# Designing a minibinder for a bacterial DNA methyltransferase

The target is a bacterial adenine-specific, site-specific DNA methyltransferase.

Target sequence: MNQHNLSSFIWSVADLLRGDYKQSEYGKVILPFTVLRRLDCVLAPTKEAVLKEKQKREDAGINPEPFLLKKSGLLFYNTSPLDIKKLMGDQDNIAENMFSYIDAFSPAVRDIFECFDFHTQVQRLDKAGLLYLVTEKFANIDLHPEFVSTGVA

Starting minibinder: MSELGRLIEELIGLILKLLKVIREIKQFLKEDGDEEEIAEKIKEAKRIIKKIVKVMPKIVKEFEKIIEEGEEEEEEEEEE

Computed backbone of the complex, before any changes:
Amino acid sequence: MNQHNLSSFIWSVADLLRGDYKQSEYGKVILPFTVLRRLDCVLAPTKEAVLKEKQKREDAGINPEPFLLKKSGLLFYNTSPLDIKKLMGDQDNIAENMFSYIDAFSPAVRDIFECFDFHTQVQRLDKAGLLYLVTEKFANIDLHPEFVSTGVA
Amino acid sequence: MSELGRLIEELIGLILKLLKVIREIKQFLKEDGDEEEIAEKIKEAKRIIKKIVKVMPKIVKEFEKIIEEGEEEEEEEEEE
Repeated sequence: MNQHNLSSFIWSVADLLRGDYKQSEYGKVILPFTVLRRLDCVLAPTKEAVLKEKQKREDAGINPEPFLLKKSGLLFYNTSPLDIKKLMGDQDNIAENMFSYIDAFSPAVRDIFECFDFHTQVQRLDKAGLLYLVTEKFANIDLHPEFVSTGVA
Repeated sequence: MSELGRLIEELIGLILKLLKVIREIKQFLKEDGDEEEIAEKIKEAKRIIKKIVKVMPKIVKEFEKIIEEGEEEEEEEEEE
């Protein structure tokens, strides 16, 4: 992502927050959402395979977790059938579905979002009527490493 | 690459590296691994966390600069 597109995006998110957040608090929302969306984008290529592996192992009565890391080819996984874009399909339940999505990450990733205090920020955004709008902004941006870090290989 | 883009890439890379180290620590503890190797991995995790703590305020500062620039542009566009 080049600087112009990233700057315009950050400004658009800040504009949504302006009435309900102090400027010093914008990072409490933008930073964890940026991390979440980046991980969401990285999961996408293998997500279907991971979900199939989970079902296969659960049908066999086996703990799927060791196999999910191998199937994802990553240092983490997410076992939810949701992703950030799919959250847009159910506006009325977006907070509940967001928590379900976050809770479906492998344990170390869940710990990172706890350090961000992200649960609190999701609740605050939902109470302000902003959660869907902010999530939609991040759903529409592609933060896959190949798009953000061209030339870093 | 913008400074904000570089910082975000650095942060994501550090988070992924930290996840790897945490997984290795958990594996060593589960297998009753060598105490010296576990200590070395904990040192690596602490070093990564220190880098994350240094990068995060820089990202927030870049957010603030972008927001201020956007507000200035909005005001200039309202001039008729």

Every structure and binding outcome here comes from a computer prediction of the interface, not from a measurement.

## The binder's N-terminus and first helix

The first variant combined Ser2His, in the binder's opening loop, with Leu4Trp in helix 1. The starting design had no reliable placement on the target, so neither old residue had known partners. Honestly, the prediction looked like a wash. The binder remained unplaced, and the start stayed the running best.

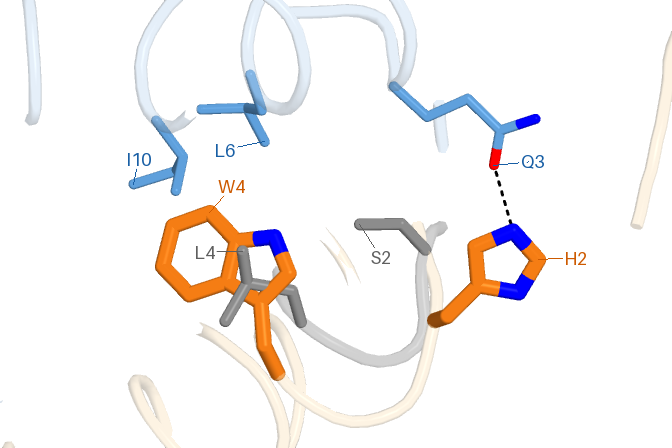
Leu4Trp and Ser2His near target Gln3, Leu6 and Ile10, with old side chains gray, new ones orange and target residues blue. In every panel, a dashed line is a polar contact in that particular model; some don't hold up in repeat predictions, and the text doesn't count them.

Next came Glu9Tyr and Lys20Pro in helix 1 with Gly70Ile in helix 2, again with no known contacts. The predicted binding outlook was negative. No dependable pose emerged to explain why, though a mid-helix proline tends to disrupt backbone hydrogen bonding.

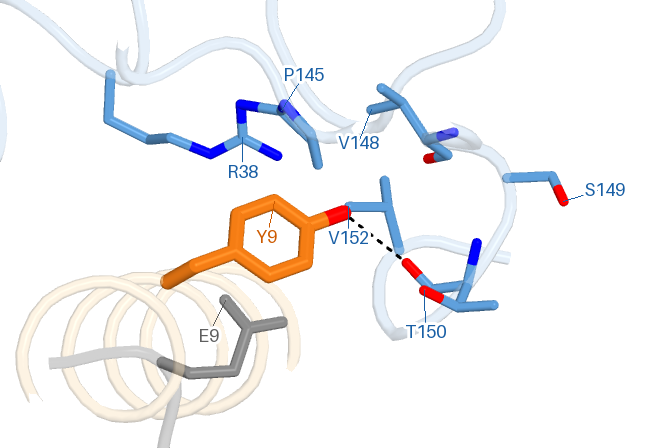
Glu9Tyr with target Arg38, Ser149, Thr150 and Val152.

Ile15Ser and Arg23Lys changed two more residues of the unplaced helix 1. Bearing these swaps, the binder was predicted to bind less strongly. Its position stayed uncertain, but serine may have cost it both greasy surface and helix stability.

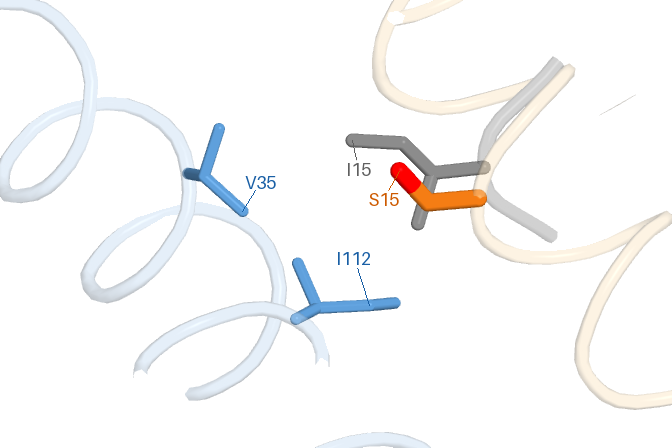
Ile15Ser with target Val35 and Ile112.

Ile12Phe and Leu16Gln in helix 1 came with Phe63Met in helix 2, all at positions without established partners. In the model, this variant looked neither better nor worse than the running best and was not kept. It did settle into place, with Phe12 against target Thr34, Val35 and Arg38, Gln16 against target Ala153, and Met63 against target Ile10 and Ile30.

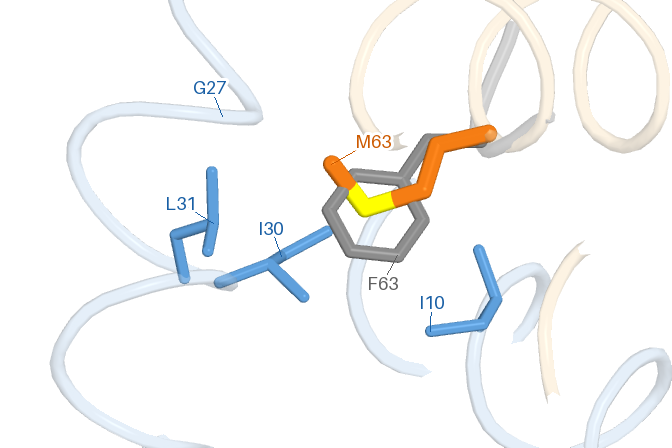
Phe63Met with target Ile10, Gly27, Ile30 and Leu31.

Ile12Phe was then tried alone on the still unplaced starting design. This looked like a predicted improvement and became the running best. Phe12 lay against target Arg38, whose long side chain can make a good resting surface for an aromatic ring. By inference, Leu16Gln and Phe63Met had together cancelled that benefit.

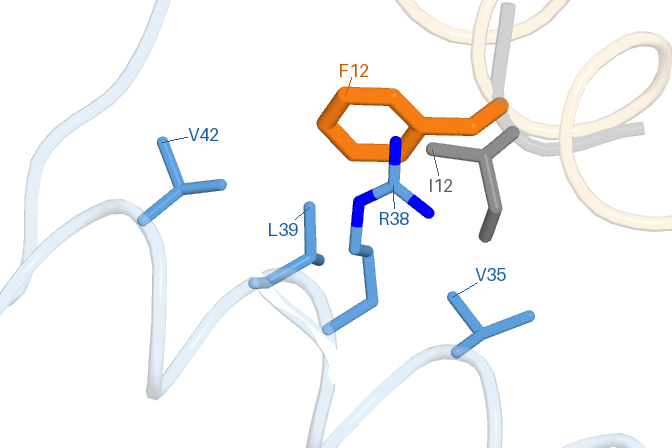
Ile12Phe with target Val35, Arg38, Leu39 and Val42.

Met1Ser replaced a residue with no lasting target contact, while Arg23Leu replaced a helix 1 arginine that only grazed target Leu75. The predicted binding outlook was strongly positive, and both swaps were carried forward. Ser1 brushed target Gln3 and Ser7, and Leu23 nestled against target Leu69 and Leu75. Matching leucine to leucines is the likelier explanation, though neither swap was tested alone.

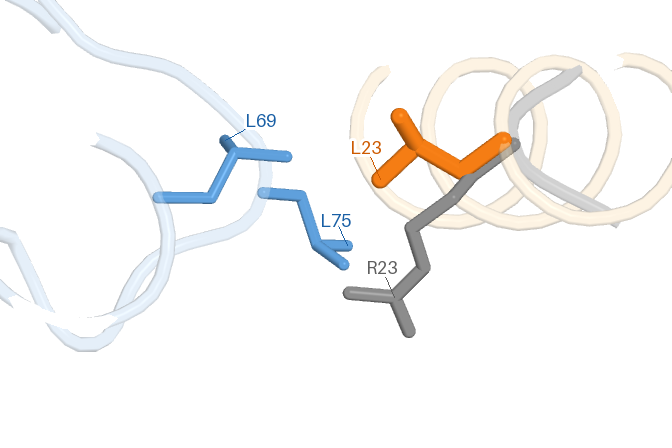
Arg23Leu with target Leu69 and Leu75.

## The hydrophobic face of both helices

Phe12Gln replaced the ring resting on target Arg38 and Leu39, and Ile67Leu altered a helix 2 residue touching target Ala14, Gln23 and Tyr26. With these swaps, the binder was predicted to bind far less strongly. It no longer docked reliably. Losing the ring seems the bigger chemical change, but leucine's different branching may also have mattered.

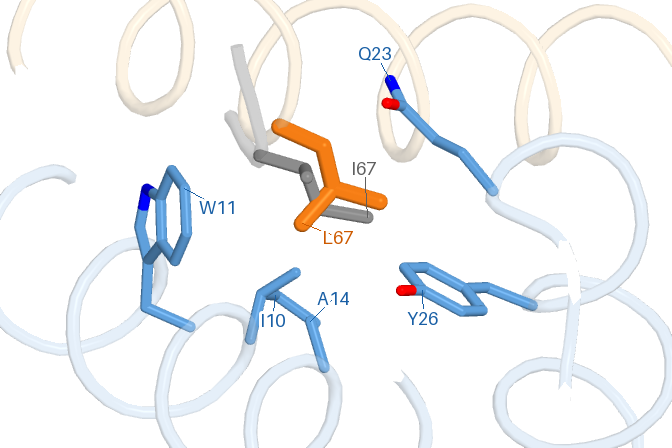
Ile67Leu with target Ala14, Gln23 and Tyr26.

Glu9Gln and Phe12Trp both concerned target Arg38: binder Glu9 formed a salt bridge with it, and Phe12 leaned on it and on target Leu39. The variant looked like a worse binder than the running best in the prediction. Trp12 kept those partners and reached target Val42, but Gln9 held no lasting contact, and binder Leu19 lost target Phe76. The missing charge pair, or a shift caused by the larger ring, could be responsible.

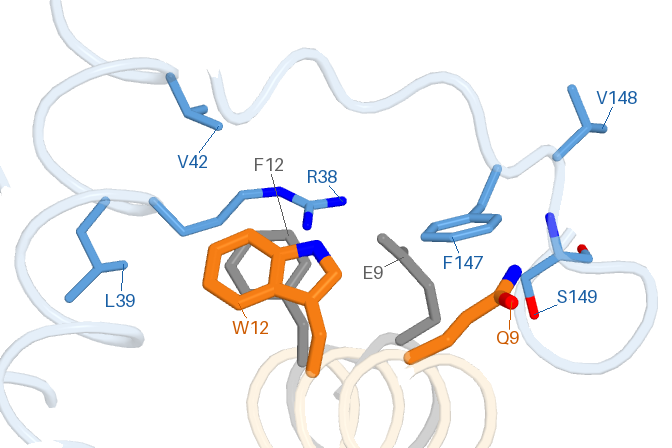
Phe12Trp and Glu9Gln with target Arg38, Leu39 and Val42.

Leu19Val shortened a helix 1 residue seated among target Leu75, Phe76, Ala108 and Val109, while Val60Leu lengthened a helix 2 residue that skimmed target Gly27. Honestly, the modelled result looked like a step backward. Leu60 sat more firmly on Gly27, but Val19 kept only Leu75 and Ala108, and binder Leu16 moved from Leu75 to Phe76. Valine was probably too short to fill this hydrophobic pocket.

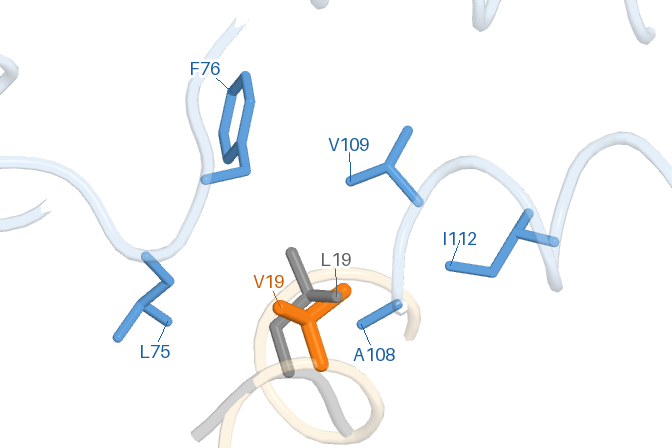
Leu19Val with target Leu75, Phe76, Ala108 and Val109.

Leu16Thr and Leu23Phe changed two binder leucines that rested on target Leu75, with Leu23 also touching target Leu69. The computed binding outlook was strongly negative. Thr16 only grazed Leu75, Phe23 kept just Leu69, and binder Leu19 lost target Phe76. A new salt bridge from binder Lys26 to target Glu65 apparently could not make up for the loosened hydrophobic cluster.

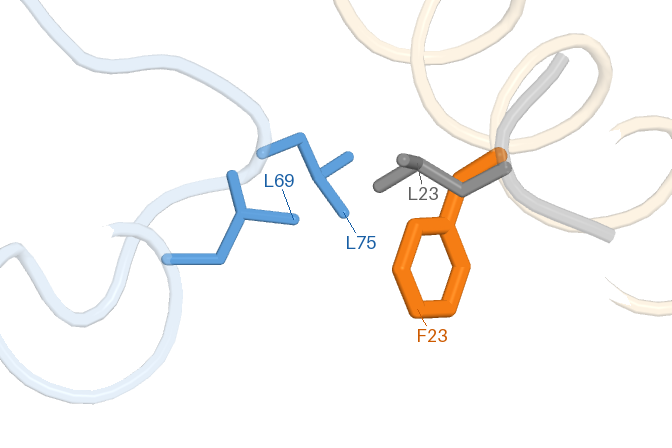
Leu23Phe with target Leu69 and Leu75.

Leu11Lys, Phe12Lys and Leu19Ala came together in helix 1. Leu11 had brushed target Leu31 and Val35, Phe12 lay on target Arg38 and Leu39, and Leu19 filled the pocket by target Phe76. Carrying all three, the binder was expected to bind far more weakly. It lost its defined pose, plausibly because positive charges now faced greasy surface and an arginine while alanine left the pocket unfilled.

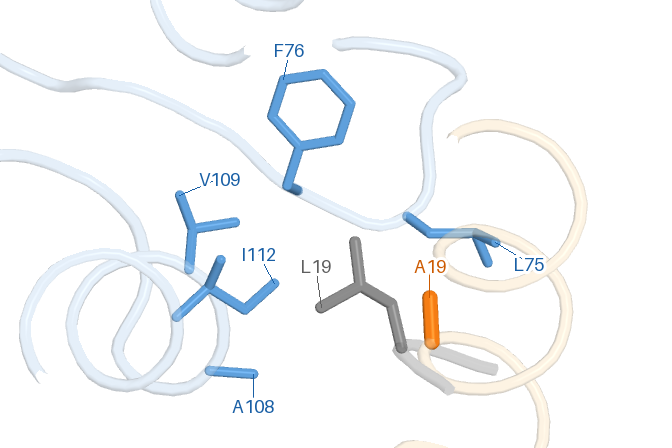
Leu19Ala, laid onto the earlier design's pose, with target Leu75, Phe76, Ala108 and Val109.

Phe12Val, on its own, changed the residue facing target Arg38 and Leu39. The variant looked like a much worse predicted binder than the running best, and it could not be placed reliably. Valine here and isoleucine at the start both left the binder adrift, suggesting that hydrophobicity alone was not enough and the ring's reach and flat face mattered.

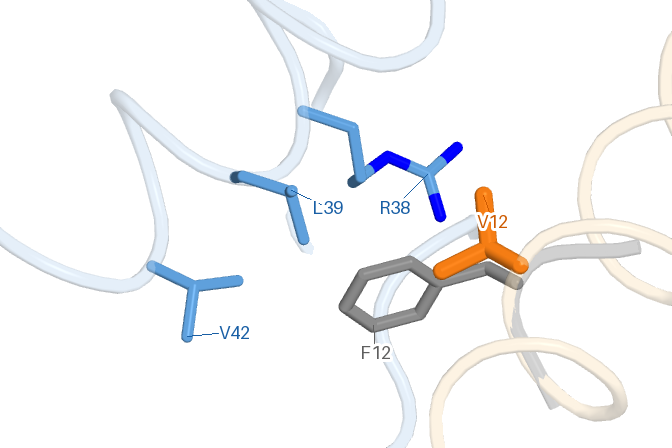
Phe12Val with target Arg38, Leu39 and Val42.

## Helix 2 and its neighbours

Ile67Met changed the residue against target Ala14, Gln23 and Tyr26, and Glu71Arg reversed a charge lightly touching target Trp11, Arg18 and Gln23. The prediction looked like a big step backward. Arg71 hydrogen-bonded to Gln23, but Met67 lost that residue, and binder Lys20 lost target Leu75. Repulsion from Arg18 or a looser fit by the flexible methionine might explain the drop.

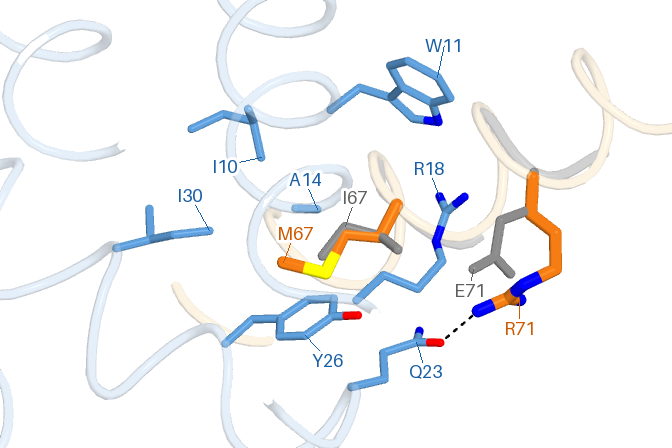
Ile67Met and Glu71Arg with target Ala14, Arg18, Gln23 and Tyr26.

Met56Lys replaced a helix 2 residue lying on target Leu31 and Phe116. The predicted binding outlook was neutral, so methionine stayed. Lys56 kept both contacts, and binder Leu19 picked up target Ile112. Lysine's hydrocarbon stem probably stood in for methionine while its charge stayed in water.

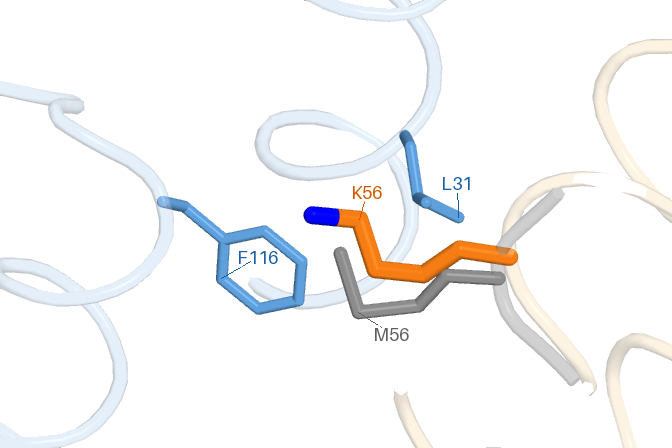
Met56Lys with target Leu31 and Phe116.

Phe12Gln returned, this time with Phe63Val. Binder Phe12 had rested on target Arg38 and Leu39, and Phe63 on target Ile10, Ile30 and Leu31. Bearing both swaps, the binder was predicted to bind far less strongly. No trustworthy pose survived, but since every variant that gave up the ring at position 12 had fared this way, the cost of Phe63Val is unknown.

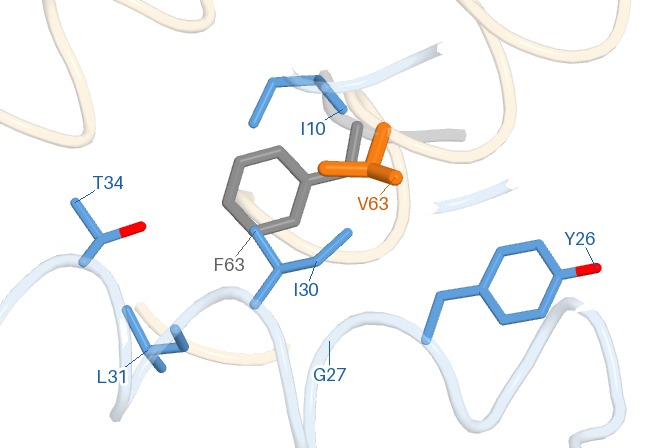
Phe63Val with target Ile10, Ile30 and Leu31.

Ile22Lys changed a helix 1 residue touching target Ala108, and Val60Tyr enlarged the one skimming target Gly27. This variant looked like a better binder in the model and became the running best. Lys22 kept Ala108 and added a salt bridge to target Asp111, while Tyr60 covered Gly27 and reached target Leu31. Glycine leaves room for a ring to lie close to the target's helix, so either swap, or both, could have helped.

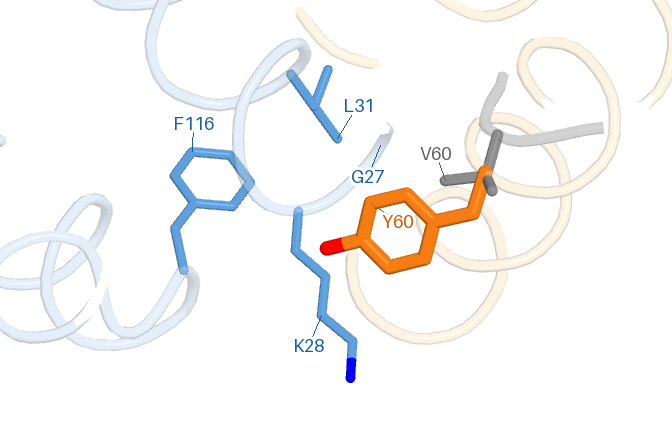
Val60Tyr with target Gly27, Lys28, Leu31 and Phe116.

## The edges of the interface

Met56Leu came with Glu71Gln. In the new running best, Met56 touched target Phe116, and Glu71 formed a salt bridge with target Arg18. Honestly, the computed result looked like a wash, and neither swap was kept. Leu56 held on to Phe116, Gln71 traded the salt bridge for contact with target Trp11, and binder Ile66 lost Trp11. The bridge therefore seemed dispensable, at least in this pairing.

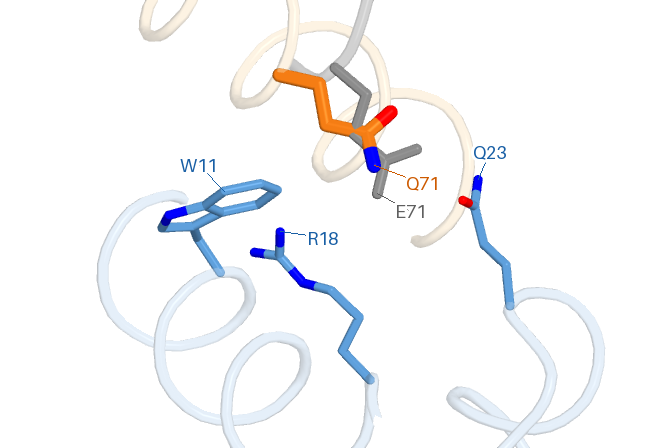
Glu71Gln with target Trp11, Arg18 and Gln23.

Ser1Gln and Glu68His altered residues that only brushed the target, Ser1 at its Gln3 and Ser7, and Glu68 at its Gln23. The expected binding outlook was neutral, leaving the running best unchanged. Gln1 made no lasting contact, His68 still grazed Gln23, and binder Leu16 and Lys20 slipped off target Leu75. Both swapped positions were probably too peripheral to matter much.

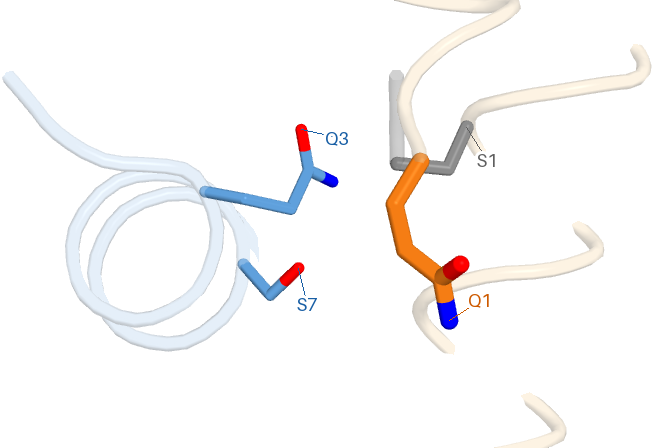
Ser1Gln with target Gln3 and Ser7.

Leu18Val and Gln27Lys in helix 1 joined Glu69Thr in helix 2, replacing binder residues that had no persistent target contact. With these swaps, the binder was predicted to bind more strongly, and all three were kept. Val18 lightly touched target Ile112, while Lys27 and Thr69 still had no steady partners. Elsewhere, binder Ile49 gained target Cys115, and binder Leu4 lost target Leu6. These small shifts do not clearly explain the gain.

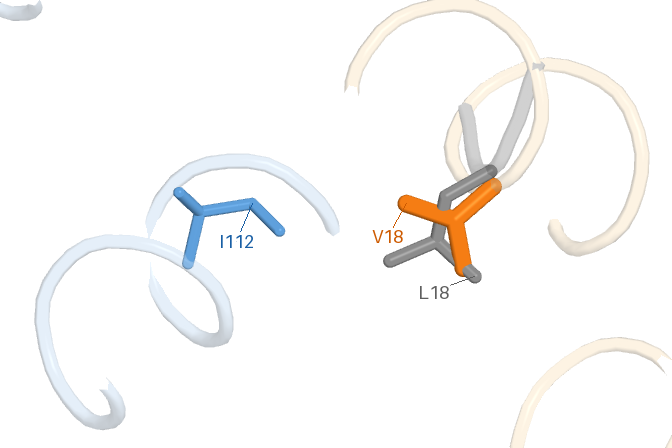
Leu18Val with target Ile112.

## The whole interface

That last variant was the best overall, with a confidently modelled interface and far better predicted binding than the start. It carried Met1Ser, Ile12Phe, Leu18Val, Ile22Lys, Arg23Leu, Gln27Lys, Val60Tyr and Glu69Thr.

Final sequence: SSELGRLIEELFGLILKVLKVKLEIKKFLKEDGDEEEIAEKIKEAKRIIKKIVKVMPKIYKEFEKIIETGEEEEEEEEEE

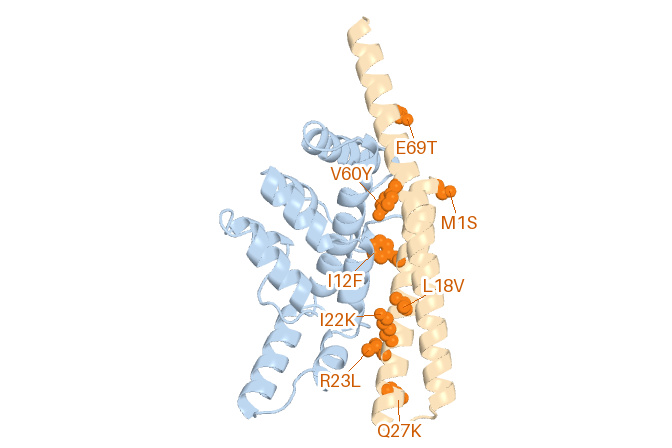
The final complex, with the target pale blue, the binder pale orange and side chains that differ from the start as orange spheres.

The predictions favor a broad hydrophobic face spread over both binder helices. The clearest preference is phenylalanine at position 12, against target Val35 and Arg38, backed by swaps tested alone. Leucines at 16, 19 and 23 suit the patch around target Leu75, with Leu19 reaching into the pocket by Phe76, Ala108 and Val109.

On helix 2, the favored design puts Tyr60 over target Gly27 and Leu31, Phe63 against target Ile10 and Ile30, and Ile67 beside target Ala14 and Tyr26, though these were only changed in combination. Binder position 56 tolerates methionine, leucine or lysine. Around the rim, complementary charges fit: binder Lys22 with target Asp111, Lys26 with target Glu65, and the apparently optional Glu71 with target Arg18.

The predictions argue against small or polar residues at binder position 12. With less certainty, they also discourage shortening Leu16 or Leu19, putting a bulky ring at 23, and placing a positive charge next to target Arg18.